Student: Which surface of the target, a UspA domain protein, does the binder cover?
The target sequence is: MGQHILVPVDGSPQSEAALEYVLDSYADAEVTILHVVDPASPFGYGDDENFDFESYQAEGKRRHERATELLEEYGELASERGVAFDTRLKTGKPAVEILEAADDEDVDLIVMGSRGRSGVGRVLFGSVAETVTRRATVPVTIFKQRDDEKR
The starting 67-residue minibinder is: QSDLELSAEEALEILRLLDSNPDIDRVSFKSKDGGMEADVYYNDSVLEIVIDKNGEKTYYEYDLSDQ

Co-folded model of the target and the binder:
Amino acid sequence: MGQHILVPVDGSPQSEAALEYVLDSYADAEVTILHVVDPASPFGYGDDENFDFESYQAEGKRRHERATELLEEYGELASERGVAFDTRLKTGKPAVEILEAADDEDVDLIVMGSRGRSGVGRVLFGSVAETVTRRATVPVTIFKQRDDEKR
Amino acid sequence: QSDLELSAEEALEILRLLDSNPDIDRVSFKSKDGGMEADVYYNDSVLEIVIDKNGEKTYYEYDLSDQ
Repeated sequence: MGQHILVPVDGSPQSEAALEYVLDSYADAEVTILHVVDPASPFGYGDDENFDFESYQAEGKRRHERATELLEEYGELASERGVAFDTRLKTGKPAVEILEAADDEDVDLIVMGSRGRSGVGRVLFGSVAETVTRRATVPVTIFKQRDDEKR
Repeated sequence: QSDLELSAEEALEILRLLDSNPDIDRVSFKSKDGGMEADVYYNDSVLEIVIDKNGEKTYYEYDLSDQ
């Protein structure tokens, strides 16, 4: 009976490497591929007296569409390798949603990248990985590169 | 207090090693009883760091081919 592994993804090279590692190393696992969408802030839409609801909704819809496309791409990677998988899309703070998903799905292991992407540039090393590592009740593997790529 | 702060600071330090050292490709963490265990994978080897609740560290290094 294989493990249940949670793999948070965000389109970064590190998250892709983490998923590929899992798919190559745990062929009998069940993999939950999770993406967390940060909700759009309402404070940036409209002026002082008027909330621009239409702009807020449009940004949320675009974020959801990009998230769906991302999960489809990662699902194709898992499908090509014949690994049992499910994709999950959550809205919220990434570390919180990752930790909740690990508990809710009763996972055995979290495998994730060392960094994520941001809408405004890149963070060298993510607070998400730090928070998940500190607070998870199951083992966490933080991935930078696959071993095969070093050759 | 100091145990909690020590554990957080040590996890961060190990994550910095991952980020700064090209020979390390991944680190695996697990928590137990106020301490932690970290396995640092580099080249064909693993450095195991076990940190107990008092901050005492034990180190093992072994070849991945032995697993």

Tutor: The site includes the target's strand from V140 to K144, a helix bearing A129, E130, T133 and R134, and nearby residues such as Y21, S114, R115 and F125. Every structure here, like every gain, loss or neutral result, is computed rather than measured. Each step makes swaps in the parent, the best binder so far.

Student: What does S7I+D19E+D25S do?

Tutor: The starting binder has no reliable placement on the target, so its S7, D19 and D25 have no assignable partners. Predicted binding stays about the same. The variant's placement is also uncertain, and the parent is kept.

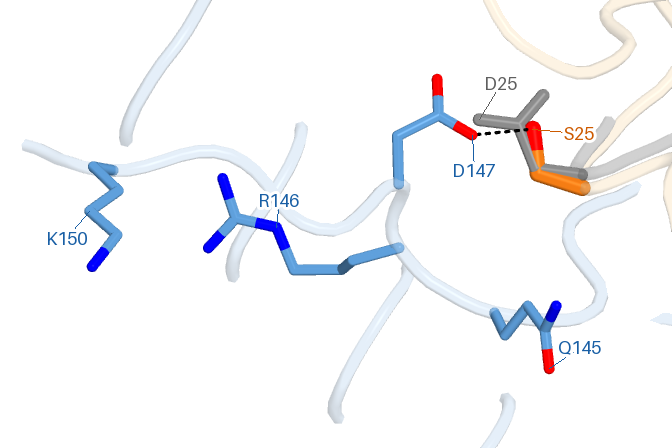
Binder swap D25S, with the old side chain gray, the new one orange, and target residues Q145, R146, D147 and K150 blue. Here and below, any dashes link polar atoms that lie close in one sampled model; the text follows the consensus of the predictions, so the two can differ.

Student: How about L12F+L18E+I24L?

Tutor: The binder's L12 and L18 lie in its first helix and I24 in the following loop, all without known contacts. This step is predicted to weaken binding. No trustworthy interface emerges to explain why.

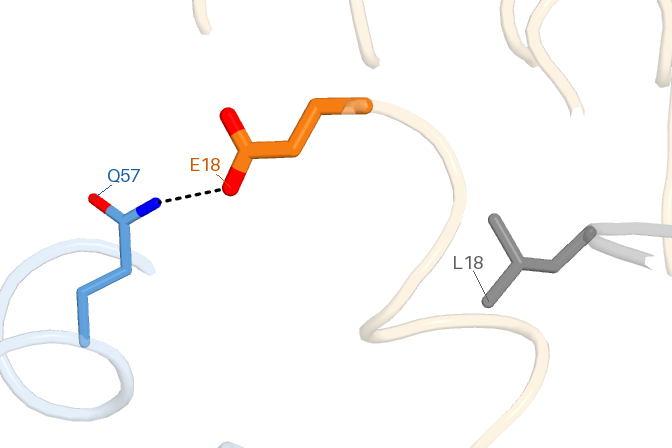
L18E near target Q57, with the old binder laid onto the new pose.

Student: And L15P+F29Y?

Tutor: L15 is in the binder's first helix and F29 in its first strand, their partners unresolved. Binding is expected to weaken. Proline lacks the backbone NH that a helix uses for hydrogen bonding, so it may disturb the fold, though the tyrosine could also contribute.

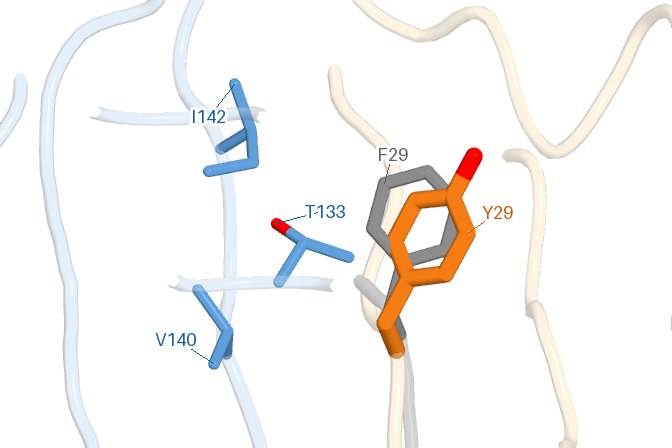
F29Y beside target T133, V140 and I142.

Student: What happens with R26W+V27I?

Tutor: These neighbors in the binder's first strand have no settled contacts either. Together the swaps weaken predicted binding. Both add bulk and one removes a charge, but without a dependable pose the cause stays open.

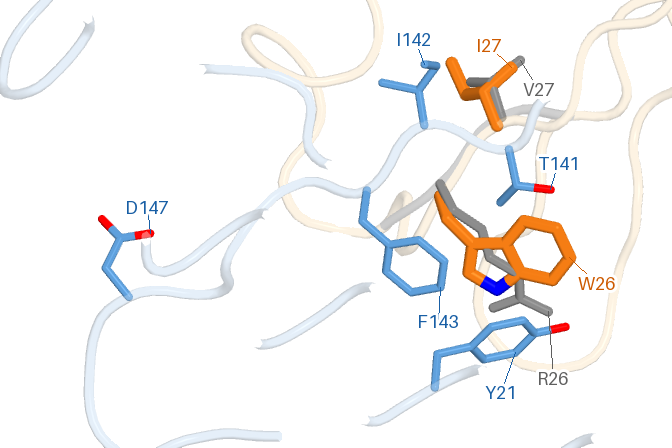
R26W+V27I with target Y21, T141, I142, F143 and D147.

Student: What about D25A+R26K+F29V, along that same strand?

Tutor: Again, the old residues cannot be placed against the target. The combination is predicted to weaken binding, with no reliable contacts to supply a reason. The starting design remains the parent.

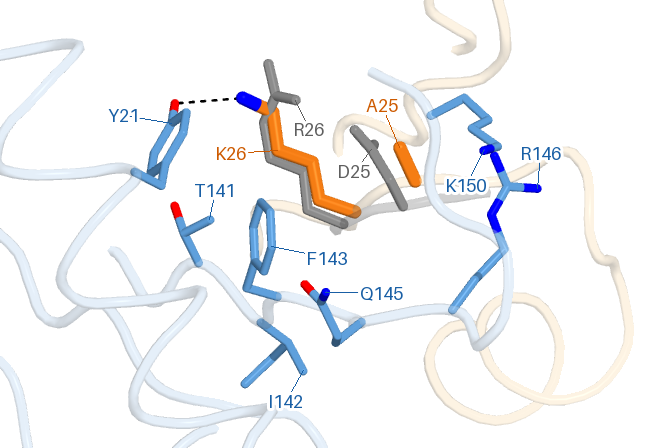
D25A+R26K with target residues including Y21, T141, F143 and Q145.

Student: What comes of A11I+D19E+S31R?

Tutor: The binder's A11 and D19 are in the first helix and S31 in the first strand, with partners unknown. This step is predicted to strengthen binding, and it becomes the parent.

A defined interface now appears. Binder I11 rests against target E130, T133 and R134. Binder E19 hydrogen-bonds to target S114 and lies against F125 and K144, while binder R31 hydrogen-bonds to the target backbone at R134 and A136. The longer side chains plausibly reach what the shorter ones could not. No swap earns the credit alone, and D19E also features in the neutral first step.

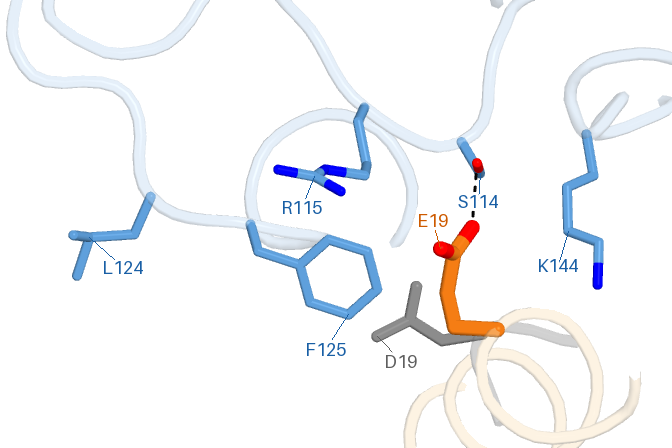
D19E among target S114, R115, L124, F125 and K144.

Student: What does R26H do by itself?

Tutor: In this parent, R26 lies against target Y21, T141 and F143. Predicted binding is essentially unchanged, so the parent stays. Histidine keeps T141 and F143 but loses Y21, and the backbone hydrogen bond between binder D25 and target K144 disappears. Those contacts seem dispensable in this setting.

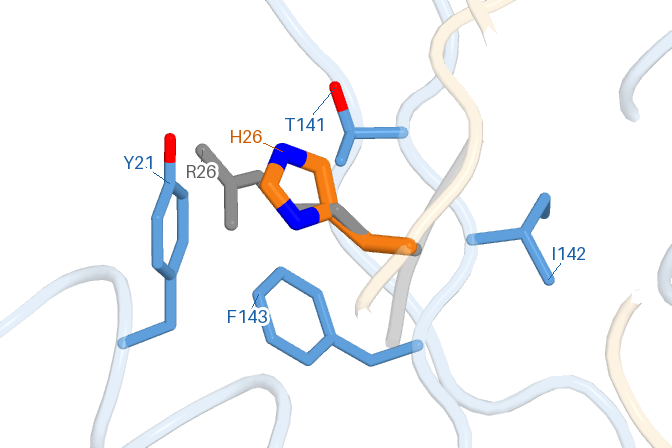
R26H facing target Y21, T141, I142 and F143.

Student: How does D25E+F29I+R31Y fare?

Tutor: Binder D25 and F29 pair their backbones with target K144 and V140, respectively, and F29 also presses against T133 and I142. Binder R31 holds the target backbone at R134 and A136. The step is predicted to weaken binding sharply, and the pose becomes uncertain. Losing the phenyl ring, arginine's hydrogen bond donors, or both may loosen the strand.

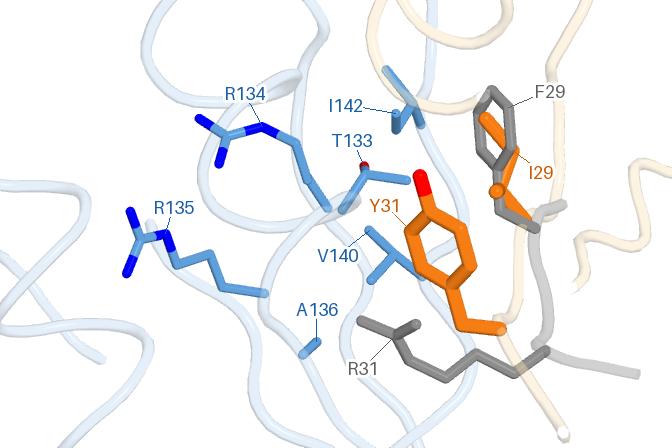
F29I+R31Y with target T133, R134, R135, A136, V140 and I142.

Student: And V27L alone?

Tutor: Binder V27 pairs backbone to backbone with target I142. The swap has little effect on computed binding and is not kept. Leucine preserves that pairing, as one might expect of a main-chain bond. Hydrogen bonds from binder E19 to target S114 and binder I24 to target K144 drop out at no evident net cost.

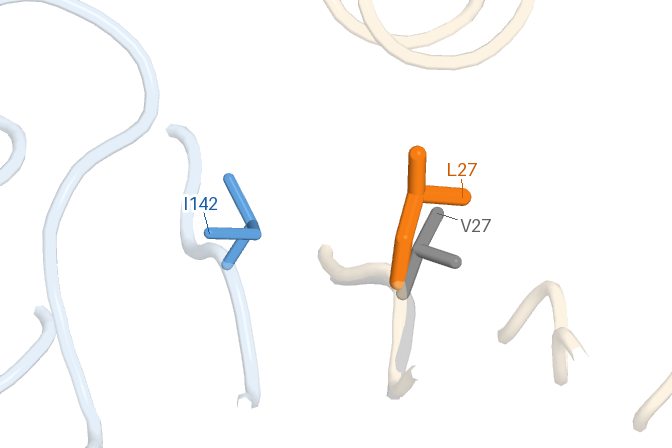
V27L next to target I142.

Student: What about E19K+I24V+F29M?

Tutor: The parent's E19 bonds to target S114 and touches F125 and K144, its I24 bonds through the backbone to K144, and its F29 meets T133, V140 and I142. Binding is predicted to weaken. The variant has no clear placement, perhaps because of the charge reversal or because flexible methionine replaces a rigid ring.

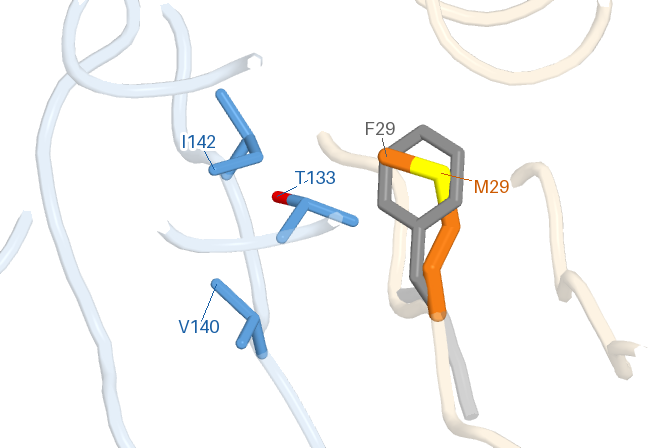
F29M beside target T133, V140 and I142.

Student: What follows from L18F+E19L+F29G?

Tutor: Binder L18 nestles against target I142 and K144, with a backbone hydrogen bond to the latter, and E19 and F29 have the contacts just described. Modelled binding weakens greatly, leaving no dependable pose. Glycine removes the ring and tends to destabilize strands, leucine's side chain cannot hydrogen-bond, and phenylalanine may crowd the interface. Any of these could matter.

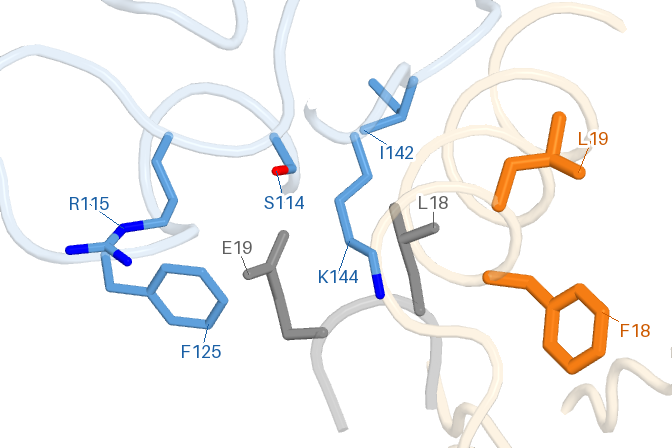
L18F+E19L with target S114, R115, F125, I142 and K144, the variant laid onto the earlier design's pose.

Student: What does N43P do?

Tutor: N43 sits in a binder loop and makes no lasting contact with the target. The swap is predicted to strengthen binding and joins the parent. Proline has no steady partner either, so contacts don't explain the gain. It may stiffen the loop in a useful shape.

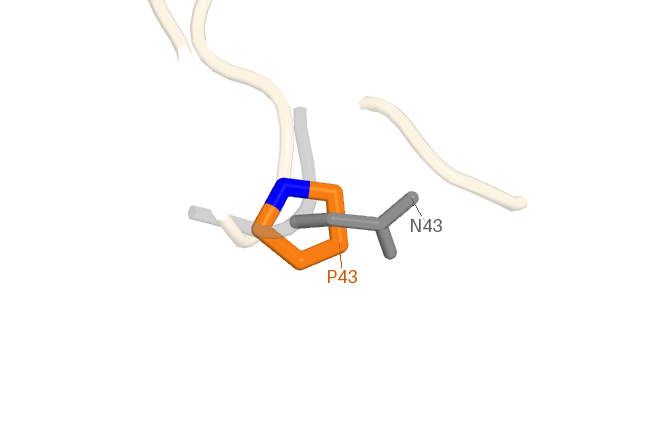
N43P, with no target residue close enough to be drawn.

Student: How about D3V+L4Y+I51V?

Tutor: Binder L4, in the opening loop, leans on target R134, while neighboring D3 and third-strand I51 have no regular partners there. These swaps weaken predicted binding. None of the new residues steadily touches the target. The lost R134 contact is a doubtful explanation alone, since changes within the binder could matter as much.

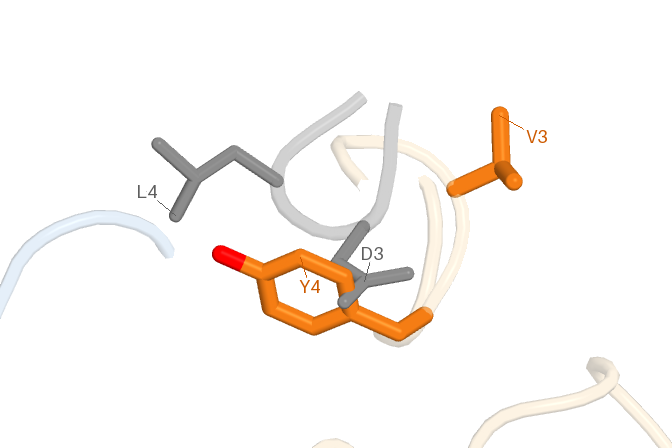
D3V+L4Y, with the old binder laid onto the new pose and no target residue near enough to draw.

Student: And I11K+V27F?

Tutor: Binder I11 sits against target E130, T133 and R134, and binder V27 pairs with target I142. A large weakening of binding is predicted, and the placement becomes unreliable. Lysine may put an unwelcome charge beside R134, or phenylalanine may be too bulky where valine and leucine fit.

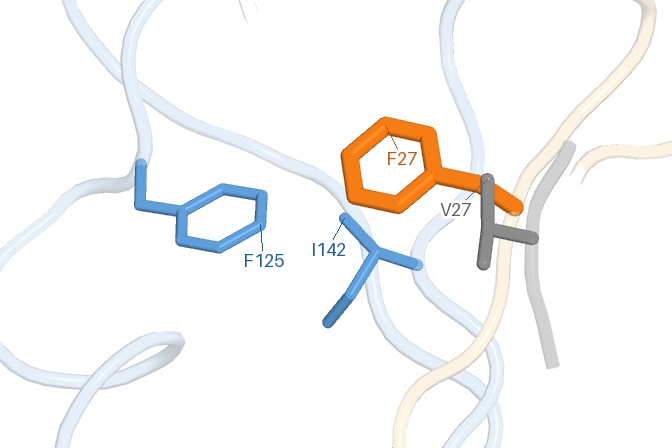
V27F near target F125 and I142.

Student: What happens with L4F+R16Q+P22K?

Tutor: Binder L4 touches target R134. The binder's helical R16 only grazes target F125, and its loop residue P22 brushes target K144 and D147. Predicted binding holds level, and the parent stays. Q16 settles against F125, K22 skims K144, and F4 loses R134. That suggests the contact from position 4 is optional.

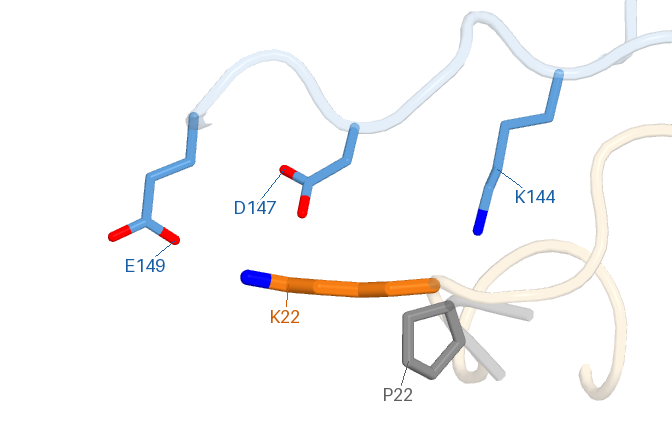
P22K near target K144, D147 and E149.

Student: What about N21D+D25S?

Tutor: Binder N21, in the loop after the helix, and D25 both make backbone hydrogen bonds to target K144. The pair is predicted to strengthen binding and is carried forward.

Both bonds persist. Binder S25 adds backbone pairing with target Q145 and a hydrogen bond to D147, and binder P22 gains a backbone bond to Q145. Moving a negative charge away from D147 while keeping one near K144 may help. D25S also appears in the neutral first step, so any benefit may depend on its context.

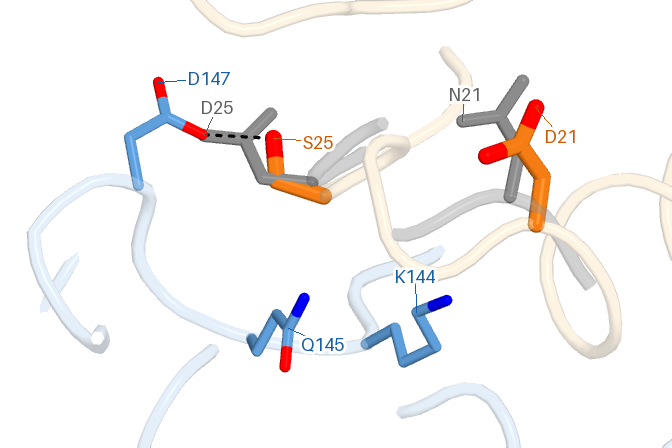
N21D+D25S with target K144, Q145 and D147.

Student: How does I14S+R26H fare?

Tutor: The binder's helical I14 has no persistent target contact. Its R26 lies against target Y21, T141 and F143 and now forms a salt bridge with D147. Binding is expected to weaken.

H26 keeps the packing but lacks the salt bridge, and S14 finds no steady partner. Binder L15 loses target A129, and both backbone bonds to Q145 go. Since R26H alone is neutral in an earlier parent, serine may be undermining the binder's own core, or arginine may matter more in this parent.

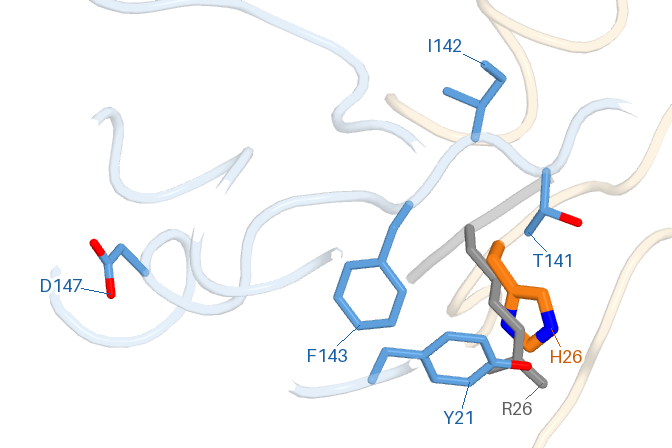
R26H with target Y21, T141, I142, F143 and D147.

Student: What comes of I11A+E19W+R31W?

Tutor: Binder I11 covers target E130, T133 and R134. Binder E19 bonds to target S114 and now makes a salt bridge with R115, while binder R31 bonds to the backbone of R134 and A136. The step is predicted to weaken binding.

A11 scarcely reaches T133, W19 lies on E130 instead of its former partners, and W31 bonds to the target backbone at A136 and V138. The binder also loses its contacts from L4 to R134, P22 to Q145 and F29 to I142. The tryptophans apparently fail to make up for lost packing and charge pairing.

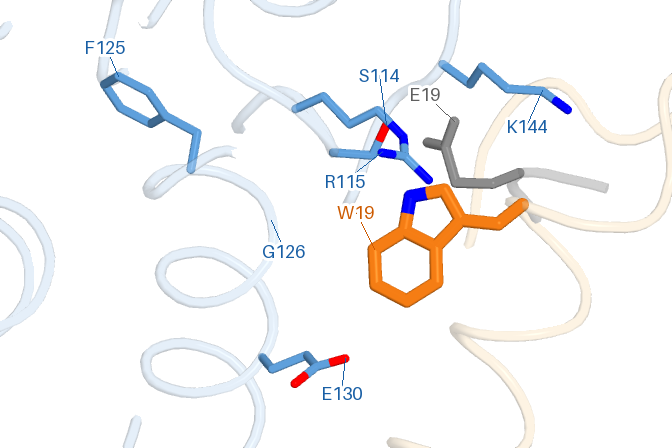
E19W among target S114, R115, F125, G126, E130 and K144.

Student: And A8P+K30E+S45K?

Tutor: Binder A8, at the start of the first helix, lightly touches target E130 and R134. Binder K30 rests on target P139, and third-strand S45 has no stable contact. This combination is predicted to strengthen binding and becomes the parent.

P8 fits against E130 and R134, E30 retains P139, K45 has no steady partner, and binder L4 releases R134. Proline is often tolerated at a helix's start, where its ring could add packing, although the charge changes may also contribute.

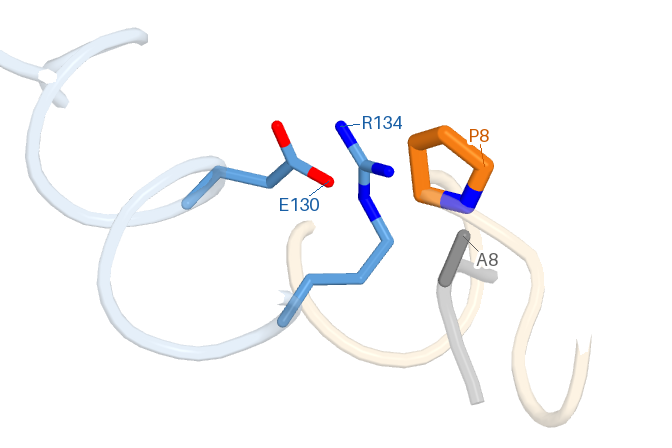
A8P beside target E130 and R134.

Student: Which design is best overall?

Tutor: It carries A8P+A11I+D19E+N21D+D25S+K30E+S31R+N43P+S45K. Its interface is confidently modelled, and its predicted binding is far stronger than the starting design's.
Its sequence is: QSDLELSPEEILEILRLLESDPDISRVSFERKDGGMEADVYYPDKVLEIVIDKNGEKTYYEYDLSDQ

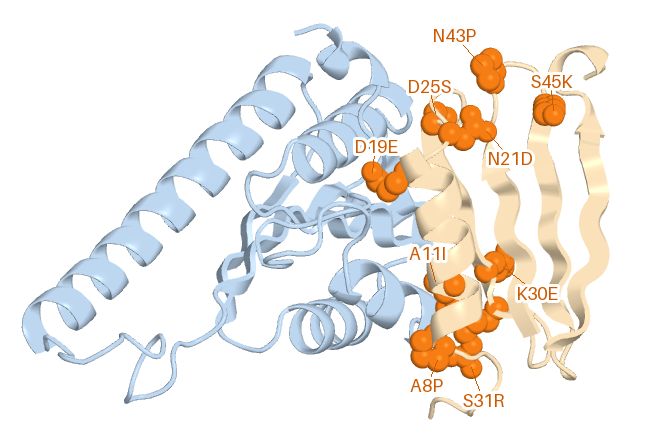
The whole final complex, with the target pale blue, the binder pale orange, and side chains that differ from the start as orange spheres.

Student: So what does this target want from a binder?

Tutor: The predictions favor a strand that pairs with the target's own, with a helix packed alongside. Binder S25, V27 and F29 make backbone bonds to target K144, I142 and V140, respectively. F29 also lies against T133 and I142, R26 spans Y21, T141 and F143, and S28 hydrogen-bonds to T141. The backbones of binder L18, D21 and I24 gather around target K144.

On the binder's helix, they favor nonpolar side chains at 8, 11, 12, 15 and 18, covering target F125, A129, E130, T133, R134 and I142, with glutamate at 19 reaching S114 and R115. Proline suits loop position 43, the only predicted gain traced to a single swap. Arginine at 31 arrives with a gain, but its hydrogen bonds are absent from the final contacts, so its role is less certain.

They disfavor combinations that replace F29, put alanine or lysine at 11, put lysine or a hydrophobic residue at 19, add a ring at 27, or place serine at 14 or proline at 15. Those warnings all come from grouped swaps, so each is tentative for any one position.